# Mutating a nanobody against a MerR-type protein

The target is an HTH merR-type domain-containing protein from Actinomycetota.

Target sequence, possibly a single domain: MAETNVEWLTPKEMATRCGISPETLRYYEQEGLLNVVARNAGNQRRYDADDVAWVEVLRCLRVTALPIRELKRFAELVRQGNDGLAGRIDLLKAHRREVLAQRRALDGALKMIAHKIDVYAQQLDSVPPVDTHGMNTTPTLRGQGVRRAL

Starting nanobody, numbered sequentially along the chain: QVQLVETGGGLVQAGGSLRLSCVASGGTFSSSRMGWFRQAPGKERDFVAGISKHLGLTYYQDSVKGRFTISRDNAKNTVYLQMNSLKPEDTAVYYCKAPAPSPDGSSKGVDVWGRGTLVTVSS

Structure prediction before any mutation:
């Protein structure tokens, strides 16, 4: 890819571009997660596309529940360049195992939820229709049996 | 105030190898995205290779893929270009570049260029 059209973002633009709050961006900076951030002549922070990509990596790891301490360790290993590469691989392998465990738990929860939906749908089909003079003609997790079963 | 200095150029025969270095000094550009460009006589400056700031993602012009390798050593504020299997058409002045925020606050920024190092590949 040819290097062209580098755009430099203010902190507000950076937060918007990354889909995070300005408070989250400040938090990442305070925790040492942003590495070196360029500054203009007025000593104001400026962010480029590489900074955006980096924050997107940080978000991915946080969304999958990597603890903040491990995220700081990851950032430190990145700053070490090639010397930190083996450590980065080890950290990510361990995190992948944890994410896979979370996915299995979610798959199990989804099966249970699907089963409950089927059971309650069958129960609902056994309930006589509520006419316009009934207590509730709009399903709202349902009046008598269905509502109480929740 | 940031300066980039290229070294490692010289005369080499076709099929040979050279390693270029670009050392950054006098600023906070040690973590900047870095790129190599080259300018053959009578031609415009052309992109050769680039390396991203944080993740170390590399990019290459098609004509150099598999022959050239860009790398960086952040502790030394240095970017390298390993050039193997050199051809006469690789003859050029090679420049390193780092983009920087504009001094006046413009979002477009400015480019900081090195002085260049001459690579001559004889047939």
């Amino acid at each position: 890819m040819a290097e062209t059209n580098v755009e430099w973002l203010t902190p507000k633009e950076m937060a918007t571009r990354c889909g995070i709050s300005p408070e989250t961006l400040r938090y990442y900076e305070q925790e040492g997660l942003l590495n070196v951030v360029a500054r203009n002549a007025g000593n104001q922070r400026r962010y480029d596309a590489d900074d955006v990509a980096w924050v997107e990596v940080l978000r991915c790891l946080r969304v999958t529940a990597l603890p903040i301490r491990e995220l700081k360790r990851f950032a430190e290993l990145v700053r070490q360049g090639n010397d930190g590469l083996a450590g980065r691989i080890d950290l990510l392998k361990a995190h992948r195992r944890e994410v896979l465990a979370q996915r299995r738990a979610l798959d199990g929860a989804l099966k249970m939820i699907a089963h409950k939906i089927d059971v309650y749908a069958q129960q609902l089909d056994s309930v006589p229709p509520v006419d316009t003079h009934g207590m509730n003609t709009t399903p709202t997790l349902r009046g008598q049996g269905v509502r109480r079963a929740l | 105030q940031v300066q980039l200095v290229e070294t490692g150029g010289g005369l080499v025969q076709a099929g040979g190898s050279l390693r270029l270095s670009c050392v950054a000094s006098g600023g906070t550009f040690s973590s900047s995205r870095m790129g190599w460009f080259r300018q053959a006589p009578g031609k415009e400056r052309d992109f050769v290779a680039g390396i991203s700031k944080h993740l170390g993602l590399t990019y290459y012009q098609d004509s150099v893929k598999g022959r050239f390798t860009i790398s960086r050593d952040n502790a030394k504020n240095t970017v390298y270009l390993q050039m193997n299997s050199l051809k006469p058409e690789d003859t050029a002045v090679y420049y390193c570049k780092a983009p920087a925020p504009s001094p006046d606050g413009s979002s477009k920024g400015v480019d900081v260029w090195g002085r260049g190092t001459l690579v001559t590949v004889s047939s």

Every structure and binding effect described here is computed rather than measured.

## Design 1: K108Y

The binder with K108Y is predicted to bind less avidly than the starting nanobody, our incumbent. Lys108, in the binder's CDR3 loop, only grazes target Val6 and Trp8. Swapping its flexible, charged side chain for an aromatic ring leaves no reliable model of the complex, a loss those faint contacts do not explain.

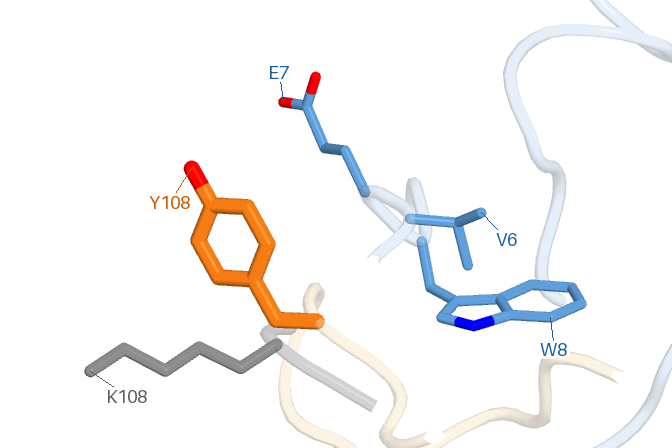
K108Y, with the old side chain in gray, the new one in orange, and target Val6, Glu7 and Trp8 in blue. The close-ups each come from a single predicted structure, whose polar contacts are dashed; a bond that most other predictions lack is treated as absent in the text.

## Design 2: G35D+P99T+S107I

This variant is expected to bind worse. In the incumbent's CDR3, Pro99 rests against target Val6, and Ser107 forms a backbone-to-backbone hydrogen bond with target Trp8. Gly35 in CDR1 has no lasting contact. Branched side chains might distort CDR3, or aspartate might disturb the fold, but the effects cannot be separated.

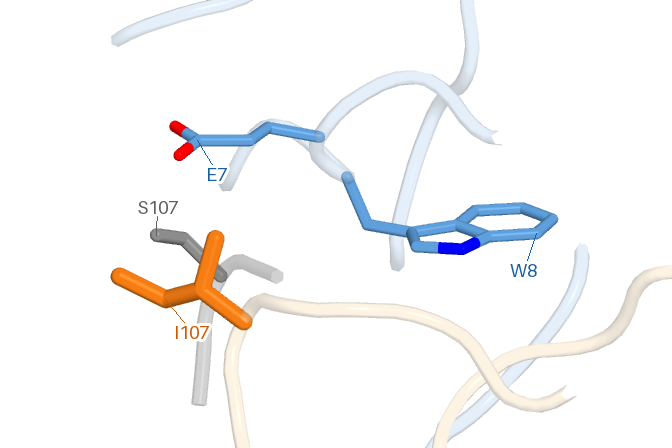
S107I beside target Glu7 and Trp8.

## Design 3: T28L

The call for T28L is that predicted binding is flat. Thr28 in CDR1 brushes target Val36, while the greasier leucine finds no steady partner. Elsewhere, binder Gly105 gains a backbone hydrogen bond to target Arg46, and binder Ser31 loses contact with Val36. These changes may offset each other, and the incumbent stays.

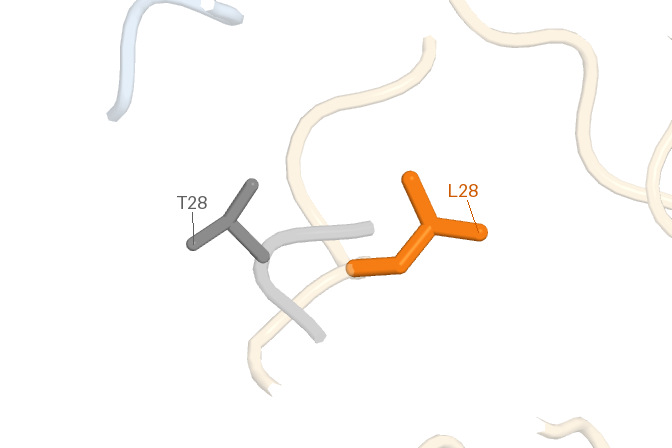
T28L, with no target residue near enough to draw.

## Design 4: S31N+Y59K+P99L

With these mutations, the complex is predicted to form less readily. Each alters an existing contact: CDR1 Ser31 with target Val36, CDR2 Tyr59 with target Met1, and CDR3 Pro99 with target Val6. These partners have nonpolar side chains, so the added charge or altered shapes may suit them poorly.

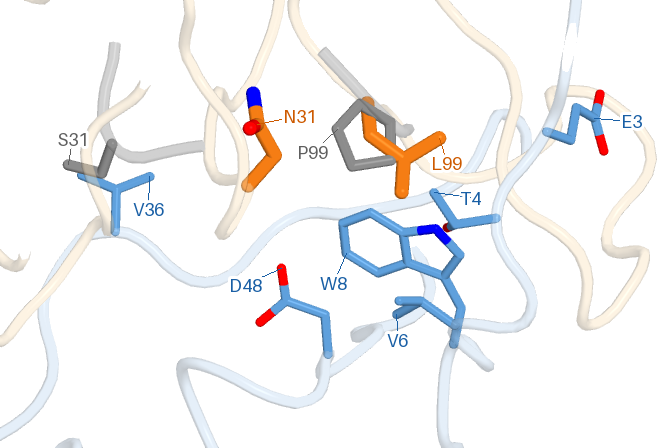
P99L and S31N, with target residues including Val6, Trp8 and Val36.

## Design 5: G109P

The binder carrying G109P is expected to bind less avidly than the incumbent. Gly109 in CDR3 sits at the edge of target Trp8. Glycine allows backbone shapes that proline cannot adopt, and proline also lacks a backbone hydrogen-bond donor. Either difference could matter here.

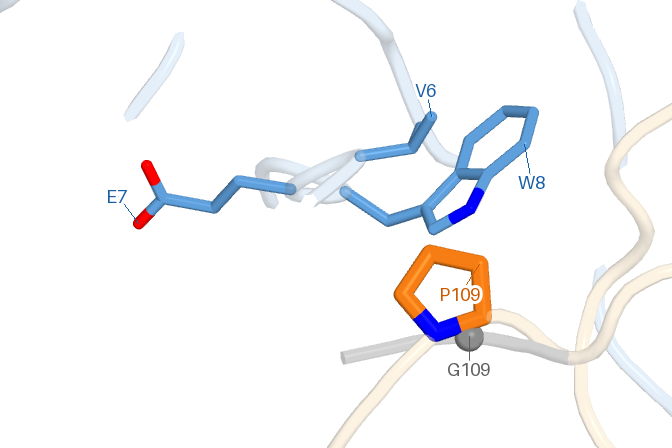
G109P overlaid on the incumbent's pose, near target Val6, Glu7 and Trp8.

## Design 6: G109Q

The G109Q variant probably binds worse, according to the prediction. Glutamine is flexible and keeps the backbone donor, yet the light contact with target Trp8 gives way to an uncertain placement of the binder. Together with the proline result, this suggests that position 109 needs glycine's small size or backbone freedom.

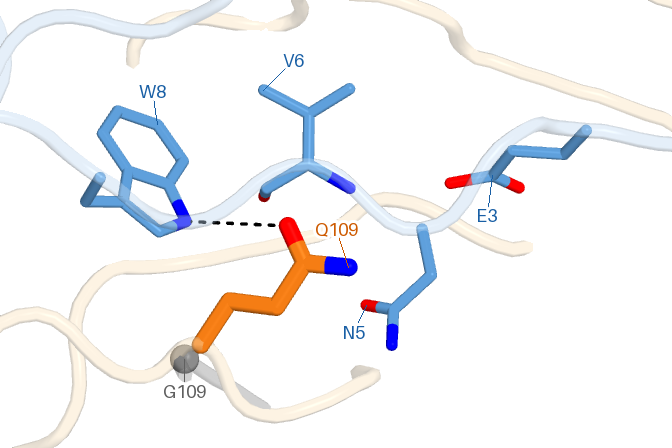
G109Q with target Glu3, Asn5, Val6 and Trp8.

## Design 7: K53P+L55W+S107G

For this combination, computed binding is down. In the incumbent's CDR2, Lys53 forms a salt bridge with target Asp51 and a backbone hydrogen bond to target Asp50, while Leu55 leans on target Trp54. Proline removes the charge, tryptophan adds bulk, and glycine may loosen CDR3 where it pairs with target Trp8. Any of these could be responsible.

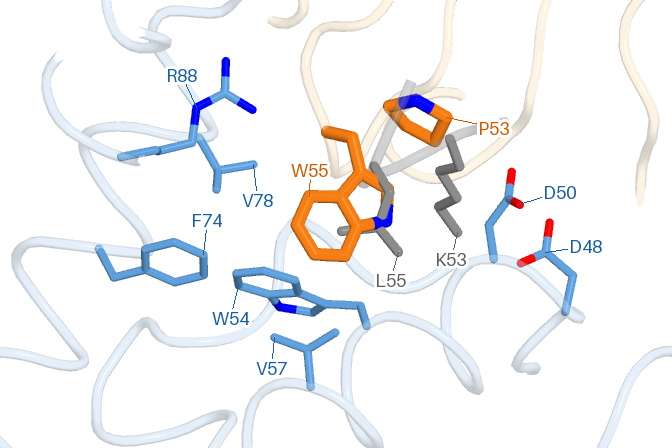
L55W and K53P, with target residues including Asp48, Asp50 and Trp54.

## Design 8: K53M

If the binder takes K53M alone, its complex is expected to form less readily. Methionine keeps roughly the length of lysine but cannot form the salt bridge with target Asp51. It apparently offers nothing in exchange, and no convincing binding arrangement emerges.

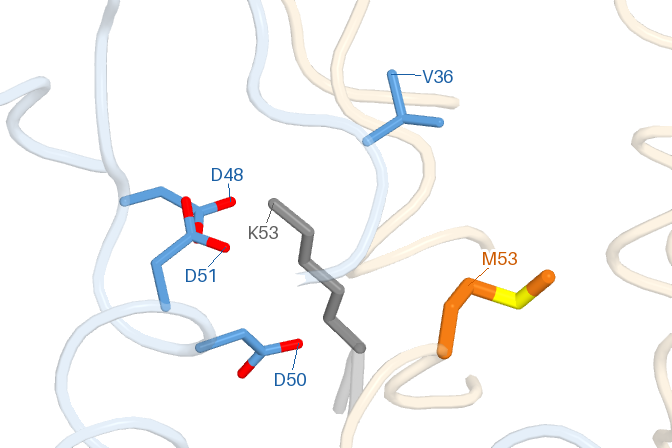
K53M near target Val36, Asp48, Asp50 and Asp51.

## Design 9: L55T+P101L+S102W

This binder is predicted to hold the target less avidly than the incumbent. Pro101 in CDR3 nestles among target Trp8, Ala38, Asn40 and Arg46, and its neighbor Ser102 just reaches Asn40. Larger residues may not fit that niche, while threonine at binder position 55 offers target Trp54 less nonpolar surface. The individual costs are unknown.

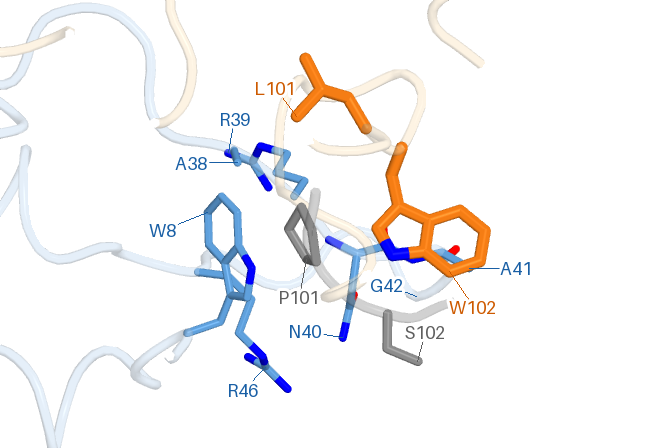
P101L and S102W overlaid on the incumbent's pose, with target residues including Trp8, Ala38, Asn40 and Arg46.

## Design 10: S52L+Y59T+G109E

The modelled variant binds worse. In CDR2, Ser52 lightly touches target Asp50, an unpromising partner for leucine, and Y59T removes the ring lying against target Met1. Losing binder Gly109 could be enough, given the earlier substitutions there, but this design does not isolate it.

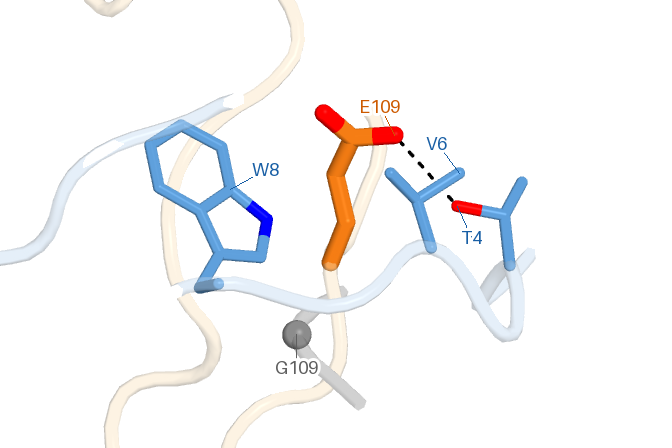
G109E beside target Thr4, Val6 and Trp8.

## Design 11: R33E

The prediction for R33E is that binding is down. Arg33 in CDR1 lies against target Glu3 and forms a salt bridge with target Asp50. Glutamate reverses the charge next to these acidic residues, plausibly turning attraction into repulsion.

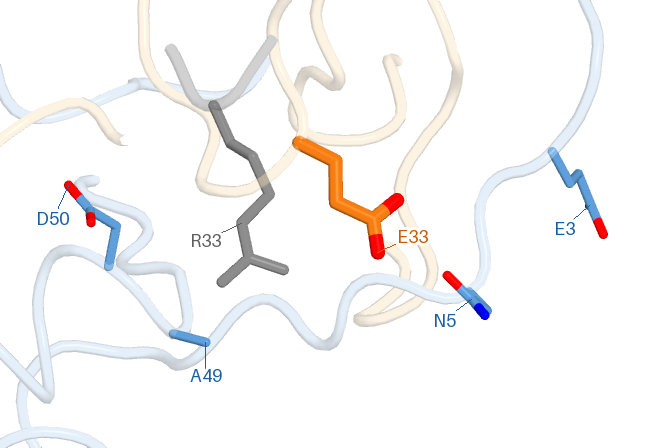
R33E with target Glu3, Asn5, Ala49 and Asp50.

## Design 12: R33H

With R33H, the complex is predicted to assemble less readily. Histidine is shorter than arginine and mostly neutral, making it a poor salt-bridge partner for target Asp50. Avoiding repulsion therefore seems insufficient: this position appears to need positive charge, reach or both.

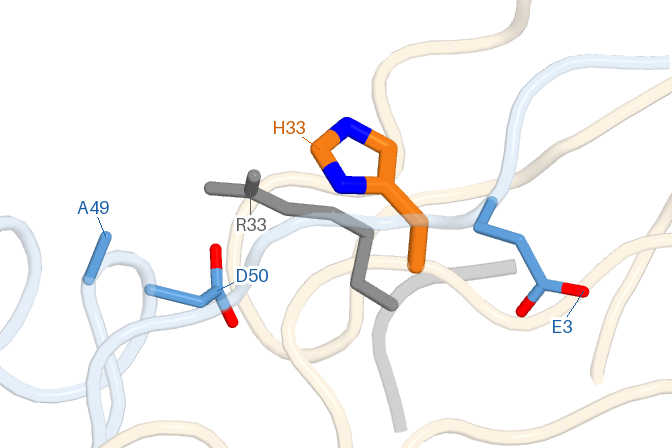
R33H with target Glu3, Ala49 and Asp50.

## Design 13: R33Y+L55Q+P99G

The binder with these mutations is expected to bind less avidly than the incumbent, which is still the starting nanobody. Tyrosine removes the charge facing target Asp50, glutamine puts a polar group by target Trp54, and glycine removes the ring touching target Val6. Each is a plausible cost, though the variant has no dependable structure to check.

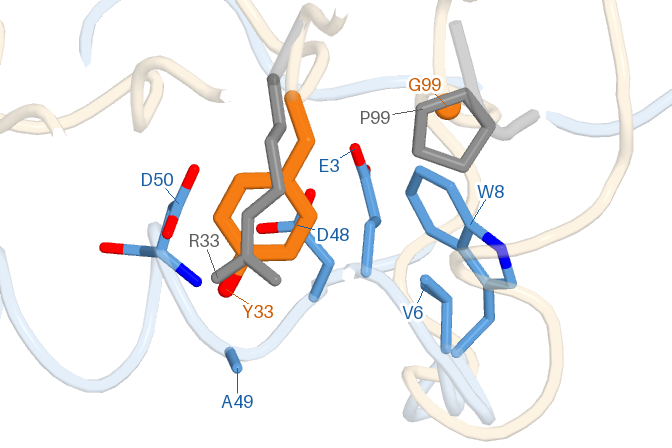
R33Y and P99G overlaid on the incumbent's pose, with target residues including Glu3, Val6 and Asp50.

## Design 14: H54S+Y59V+P99N

This variant is predicted to bind better, and it becomes the incumbent. The original CDR2 His54 hydrogen-bonds to target Asn35 and Asp51 and touches target Trp54. The smaller serine stays against Asn35 but hydrogen-bonds to target Asp50 through both backbone and side chain. In CDR3, Asn99 trades proline's contact with target Val6 for a hydrogen bond to target Trp8. Binder Val59 gives up target Met1 and only skims Ala2.

CDR1 adjusts too. Ser31 moves from target Val36 to Ala38, and Arg33 leaves its salt bridge with target Asp50 to lie against Trp8 and Asp48. The new hydrogen bonds may drive the gain, but all three mutations go forward together.

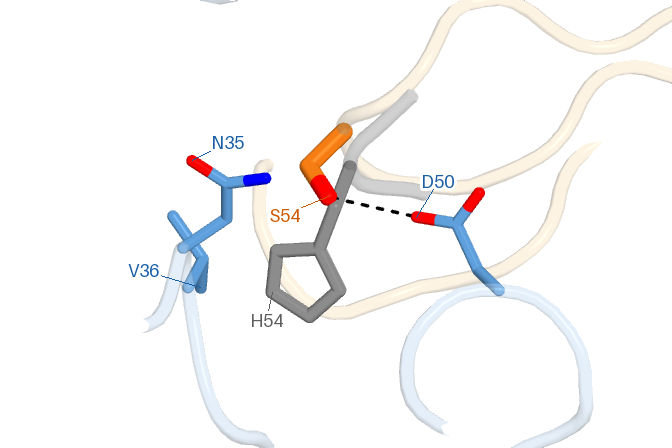
H54S with the two binders superposed, near target Asn35, Val36 and Asp50.

## Design 15: N99P

For the reversion N99P, computed binding is down relative to the new incumbent. Proline cannot reproduce the hydrogen bond from binder Asn99 to target Trp8, which may explain the drop. This isolates asparagine as useful alongside binder Ser54 and Val59, without showing whether those two help.

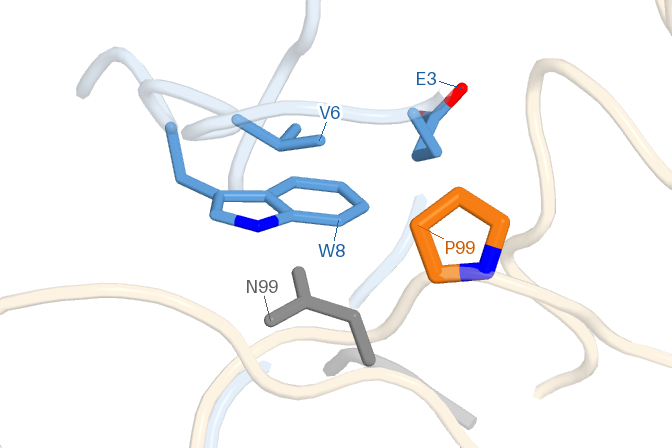
N99P beside target Glu3, Val6 and Trp8.

## Design 16: K53R+L55I+P101T

If the binder takes these mutations, its complex is expected to form far less readily. The incumbent's Lys53 now touches target Trp8, hydrogen-bonds to the backbone of target Val36, and forms salt bridges with target Asp48 and Asp51. Arginine keeps the charge, but its broader tip may not fit. Isoleucine changes the shape facing target Asp50 and Trp54, and threonine replaces the proline seated by target Trp8 and Arg46. Several disruptions may add up, and the incumbent stays.

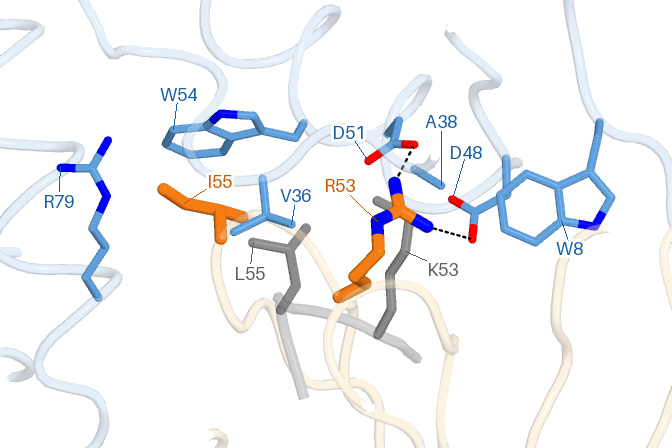
K53R and L55I, with target residues including Trp8, Asp48, Asp51 and Trp54.

## Design 17: K53F

The binder with K53F is predicted to bind far more avidly, and it takes over as incumbent. Phenylalanine gives up lysine's salt bridges and makes only glancing contact with target Asn35, Val36 and Val78, so its own contacts do not explain the gain.

The binder as a whole shifts, however. Its Ser32 gains a hydrogen bond to target Asp48, its Arg33 moves from target Trp8 and Asp48 to Met1 and Asp50, and its Ser31 leaves target Ala38. The ring may favor a better overall seating. Simply removing the charge seems an incomplete explanation, since methionine is unfavorable here, albeit in the starting background.

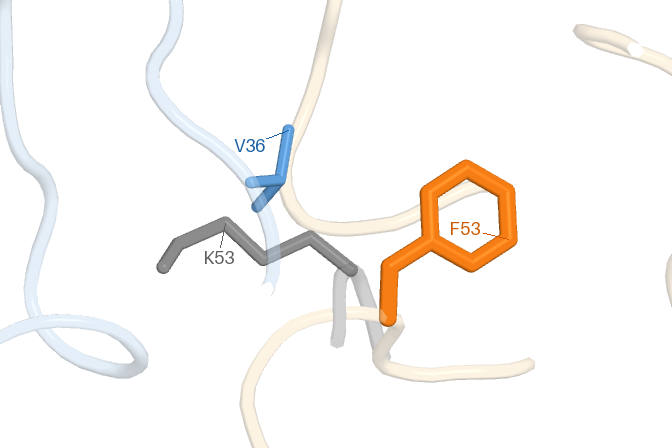
K53F with the two binders superposed, beside target Val36.

## Design 18: T28W+F53I+P103A

This variant is expected to bind worse, so it is set aside. Binder Trp28 spreads over target Arg39, Asn40 and Ala41, where threonine only grazes Arg39. Binder Ile53 settles against target Val36, and CDR3 Ala103, like the proline it replaces, scarcely reaches Ala41. Meanwhile, framework Asn74 loses its hydrogen bond to the backbone of target Arg79. That loss may contribute, and added contact evidently does not guarantee improvement.

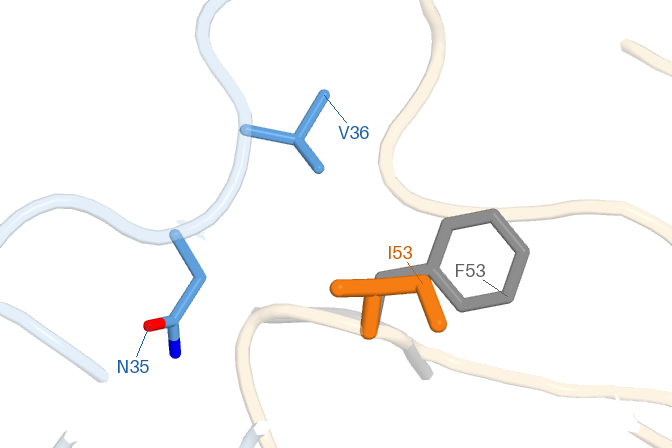
F53I beside target Asn35 and Val36.

## The final design: K53F+H54S+Y59V+P99N

Design 17 is the best overall. Its predicted binding is far better than the starting nanobody's, with moderate confidence in the modelled interface.

Final sequence: QVQLVETGGGLVQAGGSLRLSCVASGGTFSSSRMGWFRQAPGKERDFVAGISFSLGLTVYQDSVKGRFTISRDNAKNTVYLQMNSLKPEDTAVYYCKANAPSPDGSSKGVDVWGRGTLVTVSS

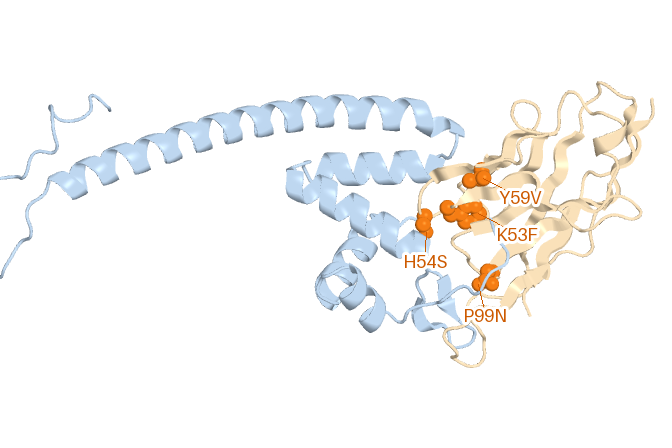
The final complex, with the target in pale blue, the binder in pale orange, and side chains that differ from the start as orange spheres.

## What this target wants from a binder

The predictions favor a CDR3 fitted around target Val6 and Trp8. That means a hydrogen-bonding asparagine at 99, a compact proline at 101, and backbone pairing from Ser107 to Trp8 and from Gly109 to Val6. Single mutations support Asn99 and Gly109, while the case for Pro101 and Ser107 rests on contacts and combined changes.

At the target's acidic patch of Asp48, Asp50 and Asp51, the favored binder supplies a long, positive Arg33 and small hydrogen-bonding serines at 32, 52 and 54. Nearby, its nonpolar Leu55 covers target Trp54. Phenylalanine is the preferred residue tried at binder position 53, possibly through its effect on the pose. Further out, binder Lys97 pairs with target Glu3, and framework Ile70 and Asn74 hydrogen-bond to target Asn82 and Arg79, though no mutation tests these positions.

The predictions argue against glutamate or histidine at binder position 33, tyrosine at 108, replacing Gly109, or restoring proline at 99. They also caution against judging a residue by its own contacts alone, since giving up the salt bridges of binder Lys53 for phenylalanine brings the largest predicted gain.